# Mutating an antibody Fv against Pelagicoccus ribosome hibernation promoting factor

Target, ribosome hibernation promoting factor from Pelagicoccus: MNRIIISCNHFEITDSIKSFVHMKFRRLFHHYEDMIRIRVELTLDSGKASEKRFQARALIELRGPDIVANAESENAYAALDAIFDKAERQLRHRVRLARHKRERVIHRLRRSARMPRAFRQLLPA

Starting Fv, numbered sequentially along each chain: VH: QVQLVQSGAEVKKPGASVKLSCKASGYEFTFFGLHWVRQAPGQSLEWLGWIDPEDGKTQYSQKFQDRVTITRDTSARTSYMELSSLRSGDTAVYFCARGEYFPDSKESGYWGKGTLVTVSS VL: DIQMTQSPDSLAVSLGERATINCKSSQSLYDILFGGYALAWYQQKPGQPPKVLIYWASKRASGVPDRFSASGSGTDFTLTISSLQAADVAVYYCHQDLQKPYTFGQGTKVEIK

Every structure and outcome here is a model's prediction, not an experimental measurement.

## Candidate 1: heavy S105E and K106L, light Y102L

Heavy S105 and K106 in CDR-H3 make no lasting target contact, while light Y102 in CDR-L3 grazes target D15. In this variant, the binder's predicted hold on the target is far weaker, so the starting design remains the parent. No reliable pose emerges, and the sparse original contacts do not explain the loss.

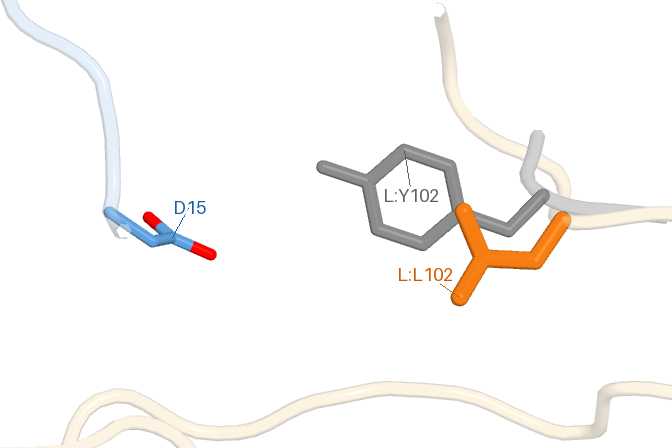
Light Y102L beside target D15, with the old side chain gray, the new one orange and the target's residues blue. Throughout, dashed lines are the polar contacts of just the one model drawn; the description keeps to bonds found in a majority of the models.

## Candidate 2: heavy Y101G, P103T and D104A

In CDR-H3, heavy Y101 has no stable contact, P103 rests on target F20 and Y77, and heavy D104 lies near the like-charged target D81. The mutations render the binder far less potent in predicted binding than the parent. Its placement becomes uncertain. Adding glycine and removing proline may loosen the loop, outweighing any relief from repulsion.

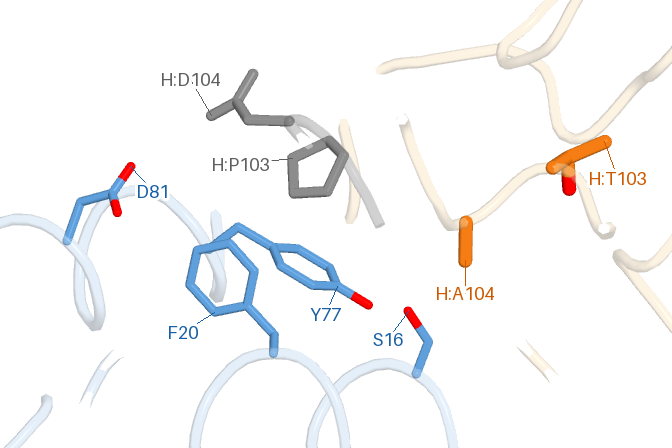
Heavy D104A and P103T, laid onto the parent's pose, with target S16, F20, Y77 and D81.

## Candidate 3: heavy E54D and K106P, light Y102H

Heavy E54 in CDR-H2 hydrogen-bonds to target N2, heavy K106 has no regular partner, and light Y102 brushes target D15. In simulations of the complex, this variant is predicted to bind far less favorably than the parent. The pose is unresolved; aspartate's shorter reach or proline's backbone constraint could contribute.

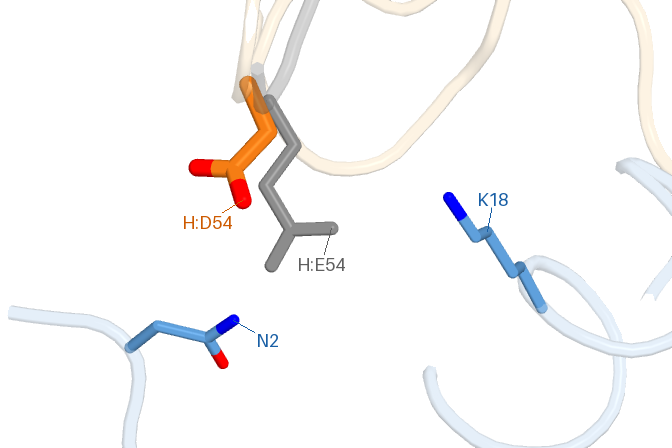
Heavy E54D, laid onto the parent's pose, with target N2 and K18.

## Candidate 4: heavy D52N, light Y102W

Heavy D52 in CDR-H2 forms a salt bridge with target K18, and light Y102 skims target D15. The variant's modelled hold is far weaker than the parent's, with no dependable pose. Neutral asparagine may forfeit the bridge without offering packing in return, and tryptophan may crowd its neighbors.

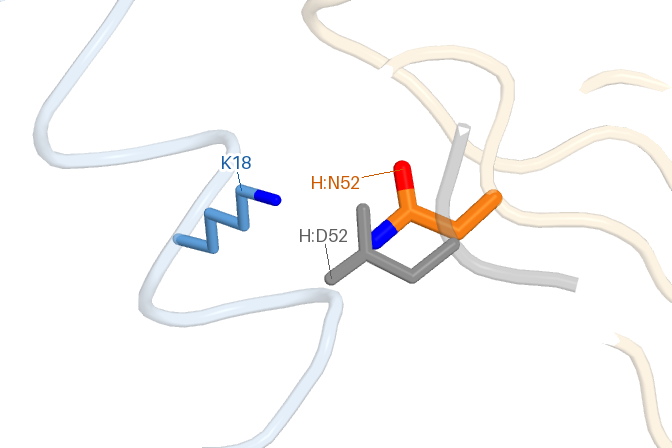
Heavy D52N with target K18.

## Candidate 5: heavy F31Q and W50H, light F34V

Heavy F31 in CDR-H1 lies against target H22, M23 and R26, with a backbone hydrogen bond to S19. Heavy W50 touches and hydrogen-bonds to target D15, and light F34 in CDR-L1 meets target Y77. These mutations are predicted to leave the binder far less potent than the parent. No pose is trustworthy, but shrinking three large aromatics plausibly removes too much packing surface.

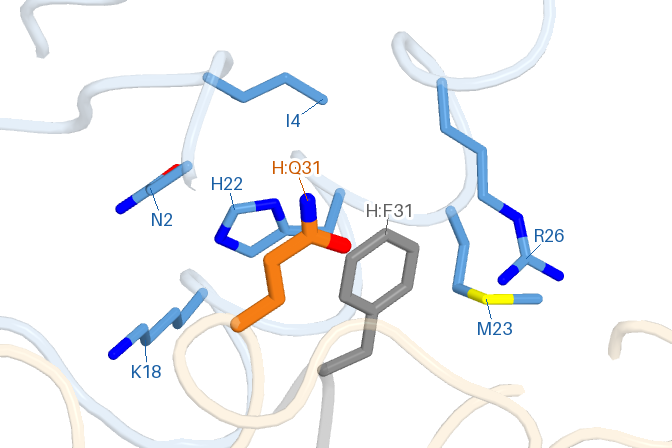
Heavy F31Q among target residues including H22, M23 and R26.

## Candidate 6: heavy F31D, Y101H and E107D

Heavy F31 covers target H22, M23 and R26, heavy Y101 lacks a steady partner, and heavy E107 just reaches target M23. Simulations predict that the variant binds far less favorably than the parent. It finds no clear position, perhaps because aspartate is costly to bury against target M23.

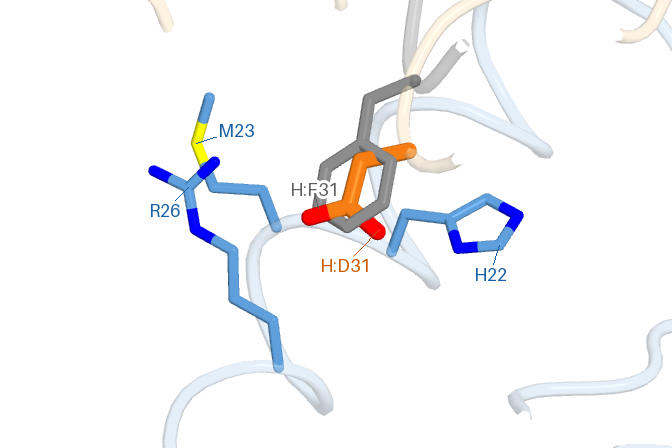
Heavy F31D with target H22, M23 and R26.

## Candidate 7: heavy F31Y, light F34G

Heavy F31 sits on target H22, M23 and R26, and light F34 on target Y77. In this variant, the computed hold is stronger, and it becomes the parent.

Heavy Y31 keeps the old contacts, while light G34 only grazes target N75 and Y77. Elsewhere, heavy Y101 settles against target S16 and light Y30 hydrogen-bonds to target R53. Removing the light-chain ring may let the loops seat better, though neither mutation is tested alone.

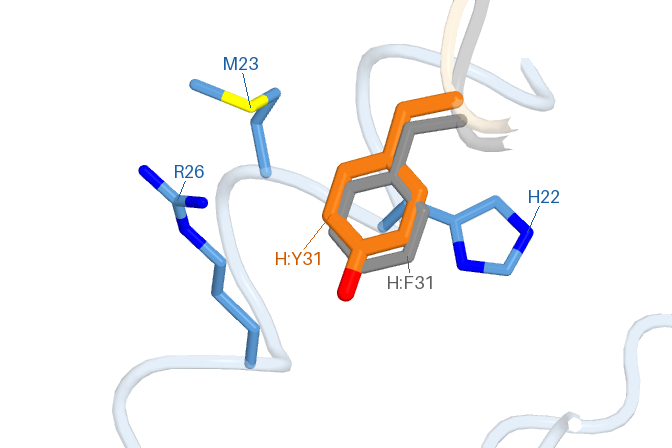
Heavy F31Y with target H22, M23 and R26.

## Candidate 8: heavy D52W and F102L, light L33P

Heavy D52 pairs with target K18, and heavy F102 brushes target S16 and F20. Light L33 nestles against target F11, I17 and F54, sharing a backbone hydrogen bond with A76. Together the mutations render the binder far more potent in predicted binding, and all are carried forward.

Heavy W52 now lies across target D15 and K18, and heavy L102 fits against target S16, S19 and F20. Light P33 keeps the leucine's contacts except target I17. Heavy E100 gains packing with target D15 and S16, despite sharing D15's charge. Both contacts gained in candidate 7 disappear, as does a salt bridge from heavy E54 to target K18. Broader coverage of the target helix and a stiffer CDR-L1 may more than compensate.

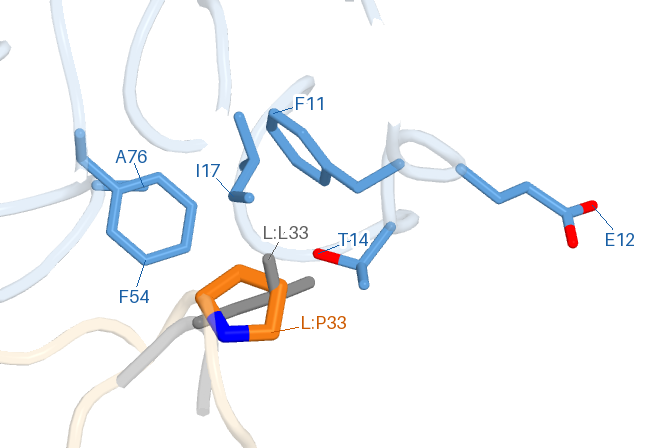
Light L33P among target residues including F11, I17, F54 and A76.

## Candidate 9: heavy Y31I, F32W and Y101F

Heavy Y31 contacts target H22, M23 and R26, heavy F32 rests on target S19 and M23, and heavy Y101 skims target S16. In the modelled complex, this variant binds about as favorably as the parent, which is retained. Heavy I31 loses target R26, while heavy W32 and F101 reproduce the old contacts. Keeping the side chains hydrophobic seems to preserve enough packing.

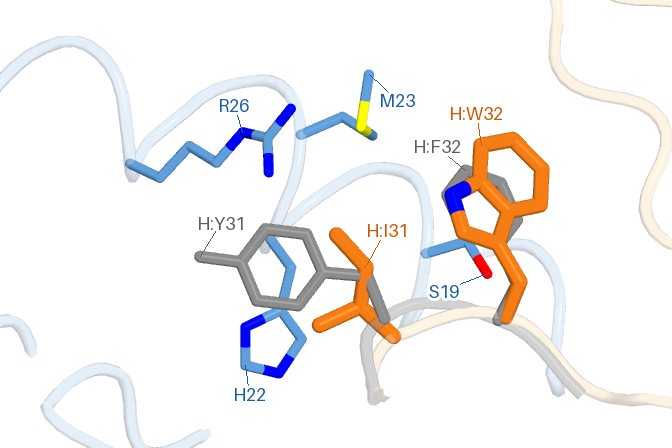
Heavy Y31I and F32W with target S19, H22, M23 and R26.

## Candidate 10: heavy Y31F and G99M, light D97S

Heavy Y31 covers target H22, M23 and R26; heavy G99 and light D97 have no persistent target contact. The variant's predicted hold is stronger, making it the new parent.

Heavy F31 keeps the same partners, and heavy M99 and light S97 acquire none. However, heavy Y101 gains a backbone hydrogen bond to target S16, heavy E107 meets target M23, and light P33 reaches target I17. Heavy D104 also escapes target D81's like charge. The benefit looks indirect, possibly through reshaping CDR-H3.

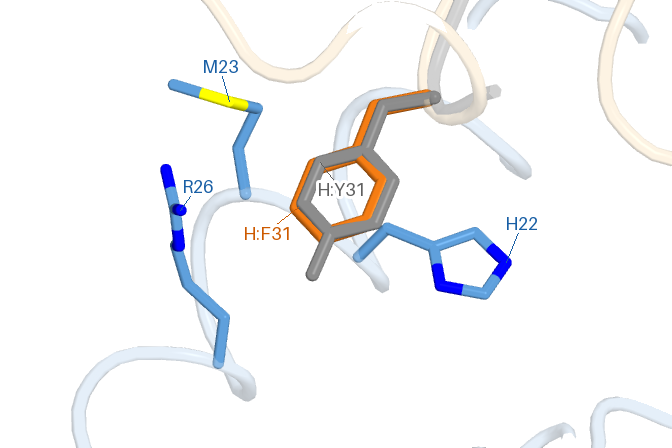
Heavy Y31F with target H22, M23 and R26.

## Candidate 11: heavy F32I and W50F, light D31N

Heavy F32 touches target S19 and M23, heavy W50 hydrogen-bonds to target D15, and light D31 grazes target T14. The mutations are predicted to make the binder less potent, so the parent stays. Heavy F50 still touches target D15 but lacks tryptophan's donor NH, and light N31 loses contact. Heavy I32 gives up target S19, and heavy F31 slips off target M23 and R26. The missing bond and thinner packing probably both matter.

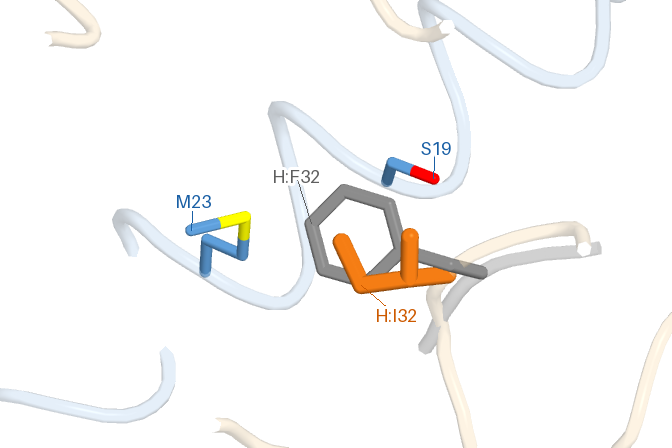
Heavy F32I with target S19 and M23.

## Candidate 12: heavy E28H, light P33L and G34Y

Heavy E28 in CDR-H1 forms a salt bridge with target R26. Light P33 contacts target F11, I17, F54 and A76, and light G34 skims target N75 and Y77. In simulations, the variant is predicted to bind less favorably than the parent, and it is dropped.

Light L33 adds target T14, while light Y34 leans on target Y77 and makes a backbone hydrogen bond to N75. But heavy H28 trades the bridge for a hydrogen bond and packing, light W56 leaves target Y77, and heavy Y101 loses its bond to target S16. These losses apparently outweigh the additions.

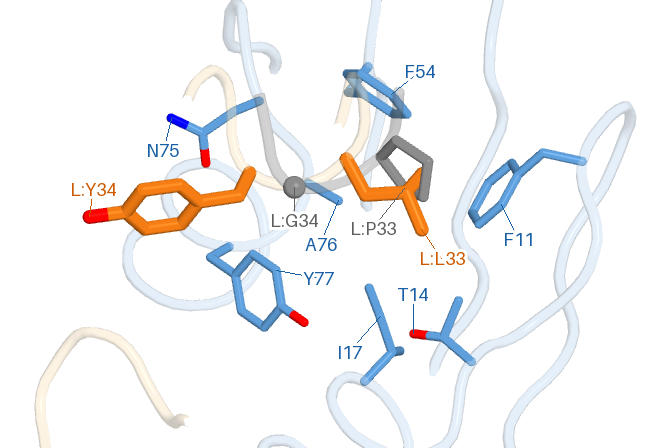
Light P33L and G34Y among target residues including F11, F54, N75 and Y77.

## Candidate 13: light P33I and K100N

Light P33 sits against target F11, I17 and F54, and light K100 in CDR-L3 forms a salt bridge with target D15. The variant's expected hold is far weaker than the parent's. Light I33 misses target I17, light N100 has no stable partner, and heavy Y101 loses its bond to target S16. New salt bridges to target K18 and K24 seem unable to offset these losses.

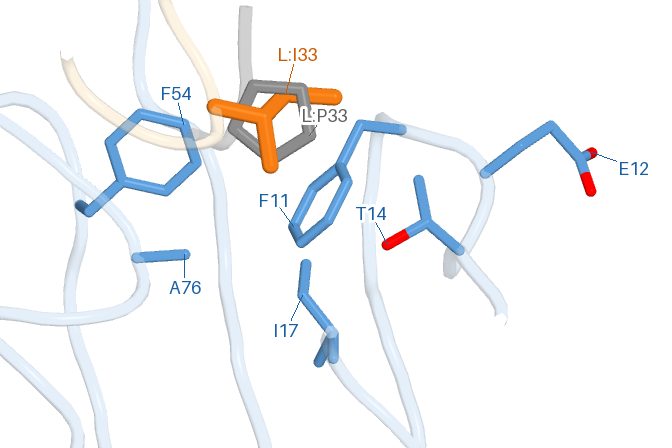
Light P33I among target residues including F11, I17, F54 and A76.

## Candidate 14: heavy F31Y and F32Q, light K100H

Heavy F31 and F32 together cover target S19, H22, M23 and R26, while light K100 pairs with target D15. The mutations render the modelled binder far less potent than the parent. Heavy Y31 now touches only target N2 and H22, and heavy Q32 hydrogen-bonds to target S19 but abandons M23. Light H100 reduces the salt bridge to a hydrogen bond. Since candidate 7 accommodates heavy Y31, the other mutations are likelier causes.

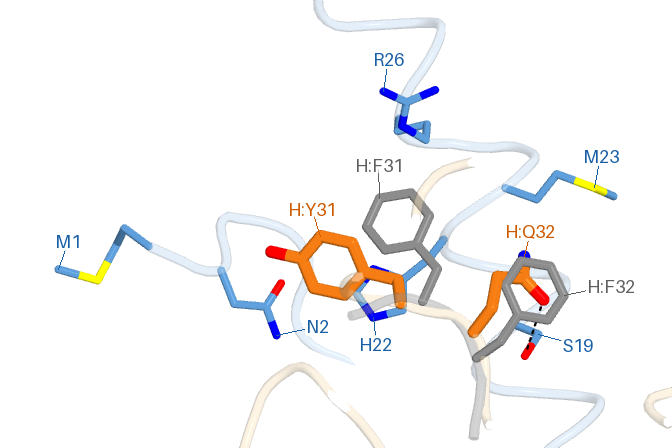
Heavy F31Y and F32Q among target residues including N2, S19, H22 and M23.

## Candidate 15: heavy F31M and P103F

Heavy F31 rests on target H22, M23 and R26, and heavy P103 on target F20 and Y77. In the computed complex, the variant binds far less favorably than the parent. Heavy M31 preserves its contacts, but heavy F103 merely brushes target F20, and heavy Y101 loses its bond to target S16. This suggests that proline supports a loop shape that phenylalanine cannot.

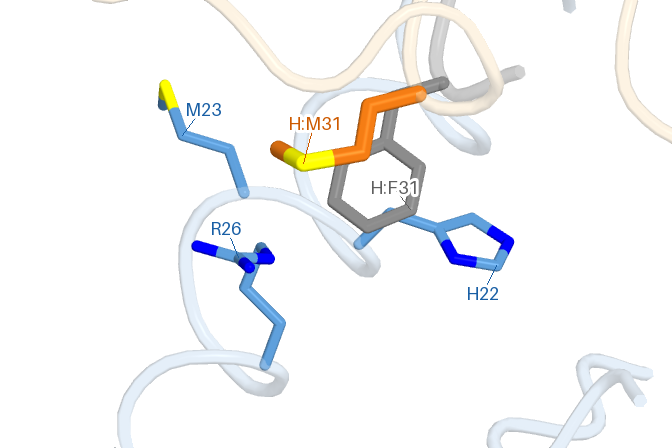
Heavy F31M with target H22, M23 and R26.

## Candidate 16: heavy W52D, light P33L and G34F

These mutations restore starting residues. Heavy W52 covers target D15 and K18, light P33 meets target F11, I17 and F54, and light G34 grazes target N75 and Y77. The predicted hold is far weaker, and the parent stands.

Heavy D52 regains its bridge to target K18, light L33 adds target T14 but loses I17, and light F34 contacts target S16 and Y77. Meanwhile heavy E100 and Y101 lose contacts with target S16, and light W56 with target Y77. The restored ring may displace better-placed neighbors.

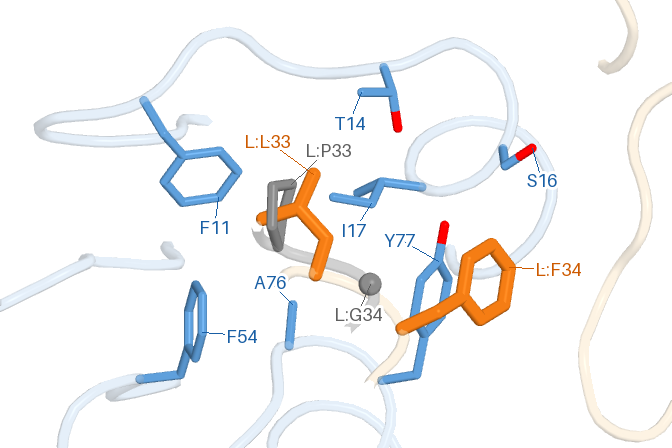
Light P33L and G34F among target residues including F11, S16, F54 and Y77.

## The final design

Candidate 10 is the best overall, with far stronger predicted binding than the start. It carries heavy D52W, G99M and F102L with light L33P, F34G and D97S; heavy position 31 is back to phenylalanine.

Final Fv: VH: QVQLVQSGAEVKKPGASVKLSCKASGYEFTFFGLHWVRQAPGQSLEWLGWIWPEDGKTQYSQKFQDRVTITRDTSARTSYMELSSLRSGDTAVYFCARMEYLPDSKESGYWGKGTLVTVSS VL: DIQMTQSPDSLAVSLGERATINCKSSQSLYDIPGGGYALAWYQQKPGQPPKVLIYWASKRASGVPDRFSASGSGTDFTLTISSLQAADVAVYYCHQSLQKPYTFGQGTKVEIK

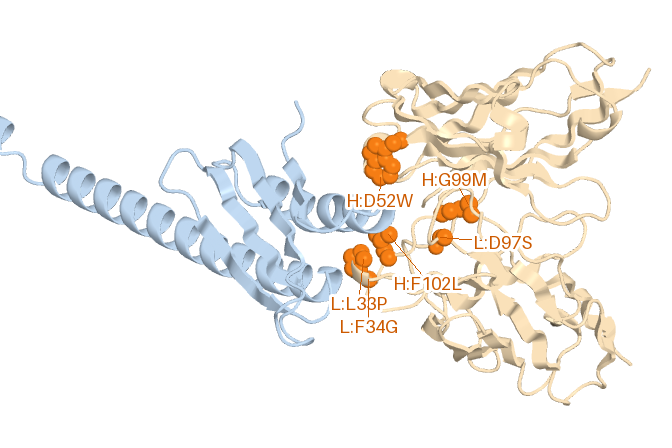
The final complex, with the target pale blue, the binder pale orange and side chains that differ from the start as orange spheres.

## What this target wants from a binder

Because the mutations come in groups, individual preferences are inferences. The predictions favor hydrophobic coverage of the target helix from D15 to R26: tryptophan at heavy 52, leucine at 102, proline at 103, an aromatic at 32 and phenylalanine at 31, where tyrosine or isoleucine can also fit. They favor polar anchors too, with heavy W50 and light K100 on target D15, heavy E28 on target R26, and heavy Y101's backbone bond to target S16.

In CDR-L1, they prefer proline at light 33 against target F11, I17 and F54, followed by glycine, which may leave target Y77 open to light W56. They disfavor candidates with small or flexible polar residues at heavy 31 or 32, replacements for heavy P103 or light K100, or a ring at light 34. Every candidate altering light Y102 also fares poorly, for reasons its slight contact does not reveal.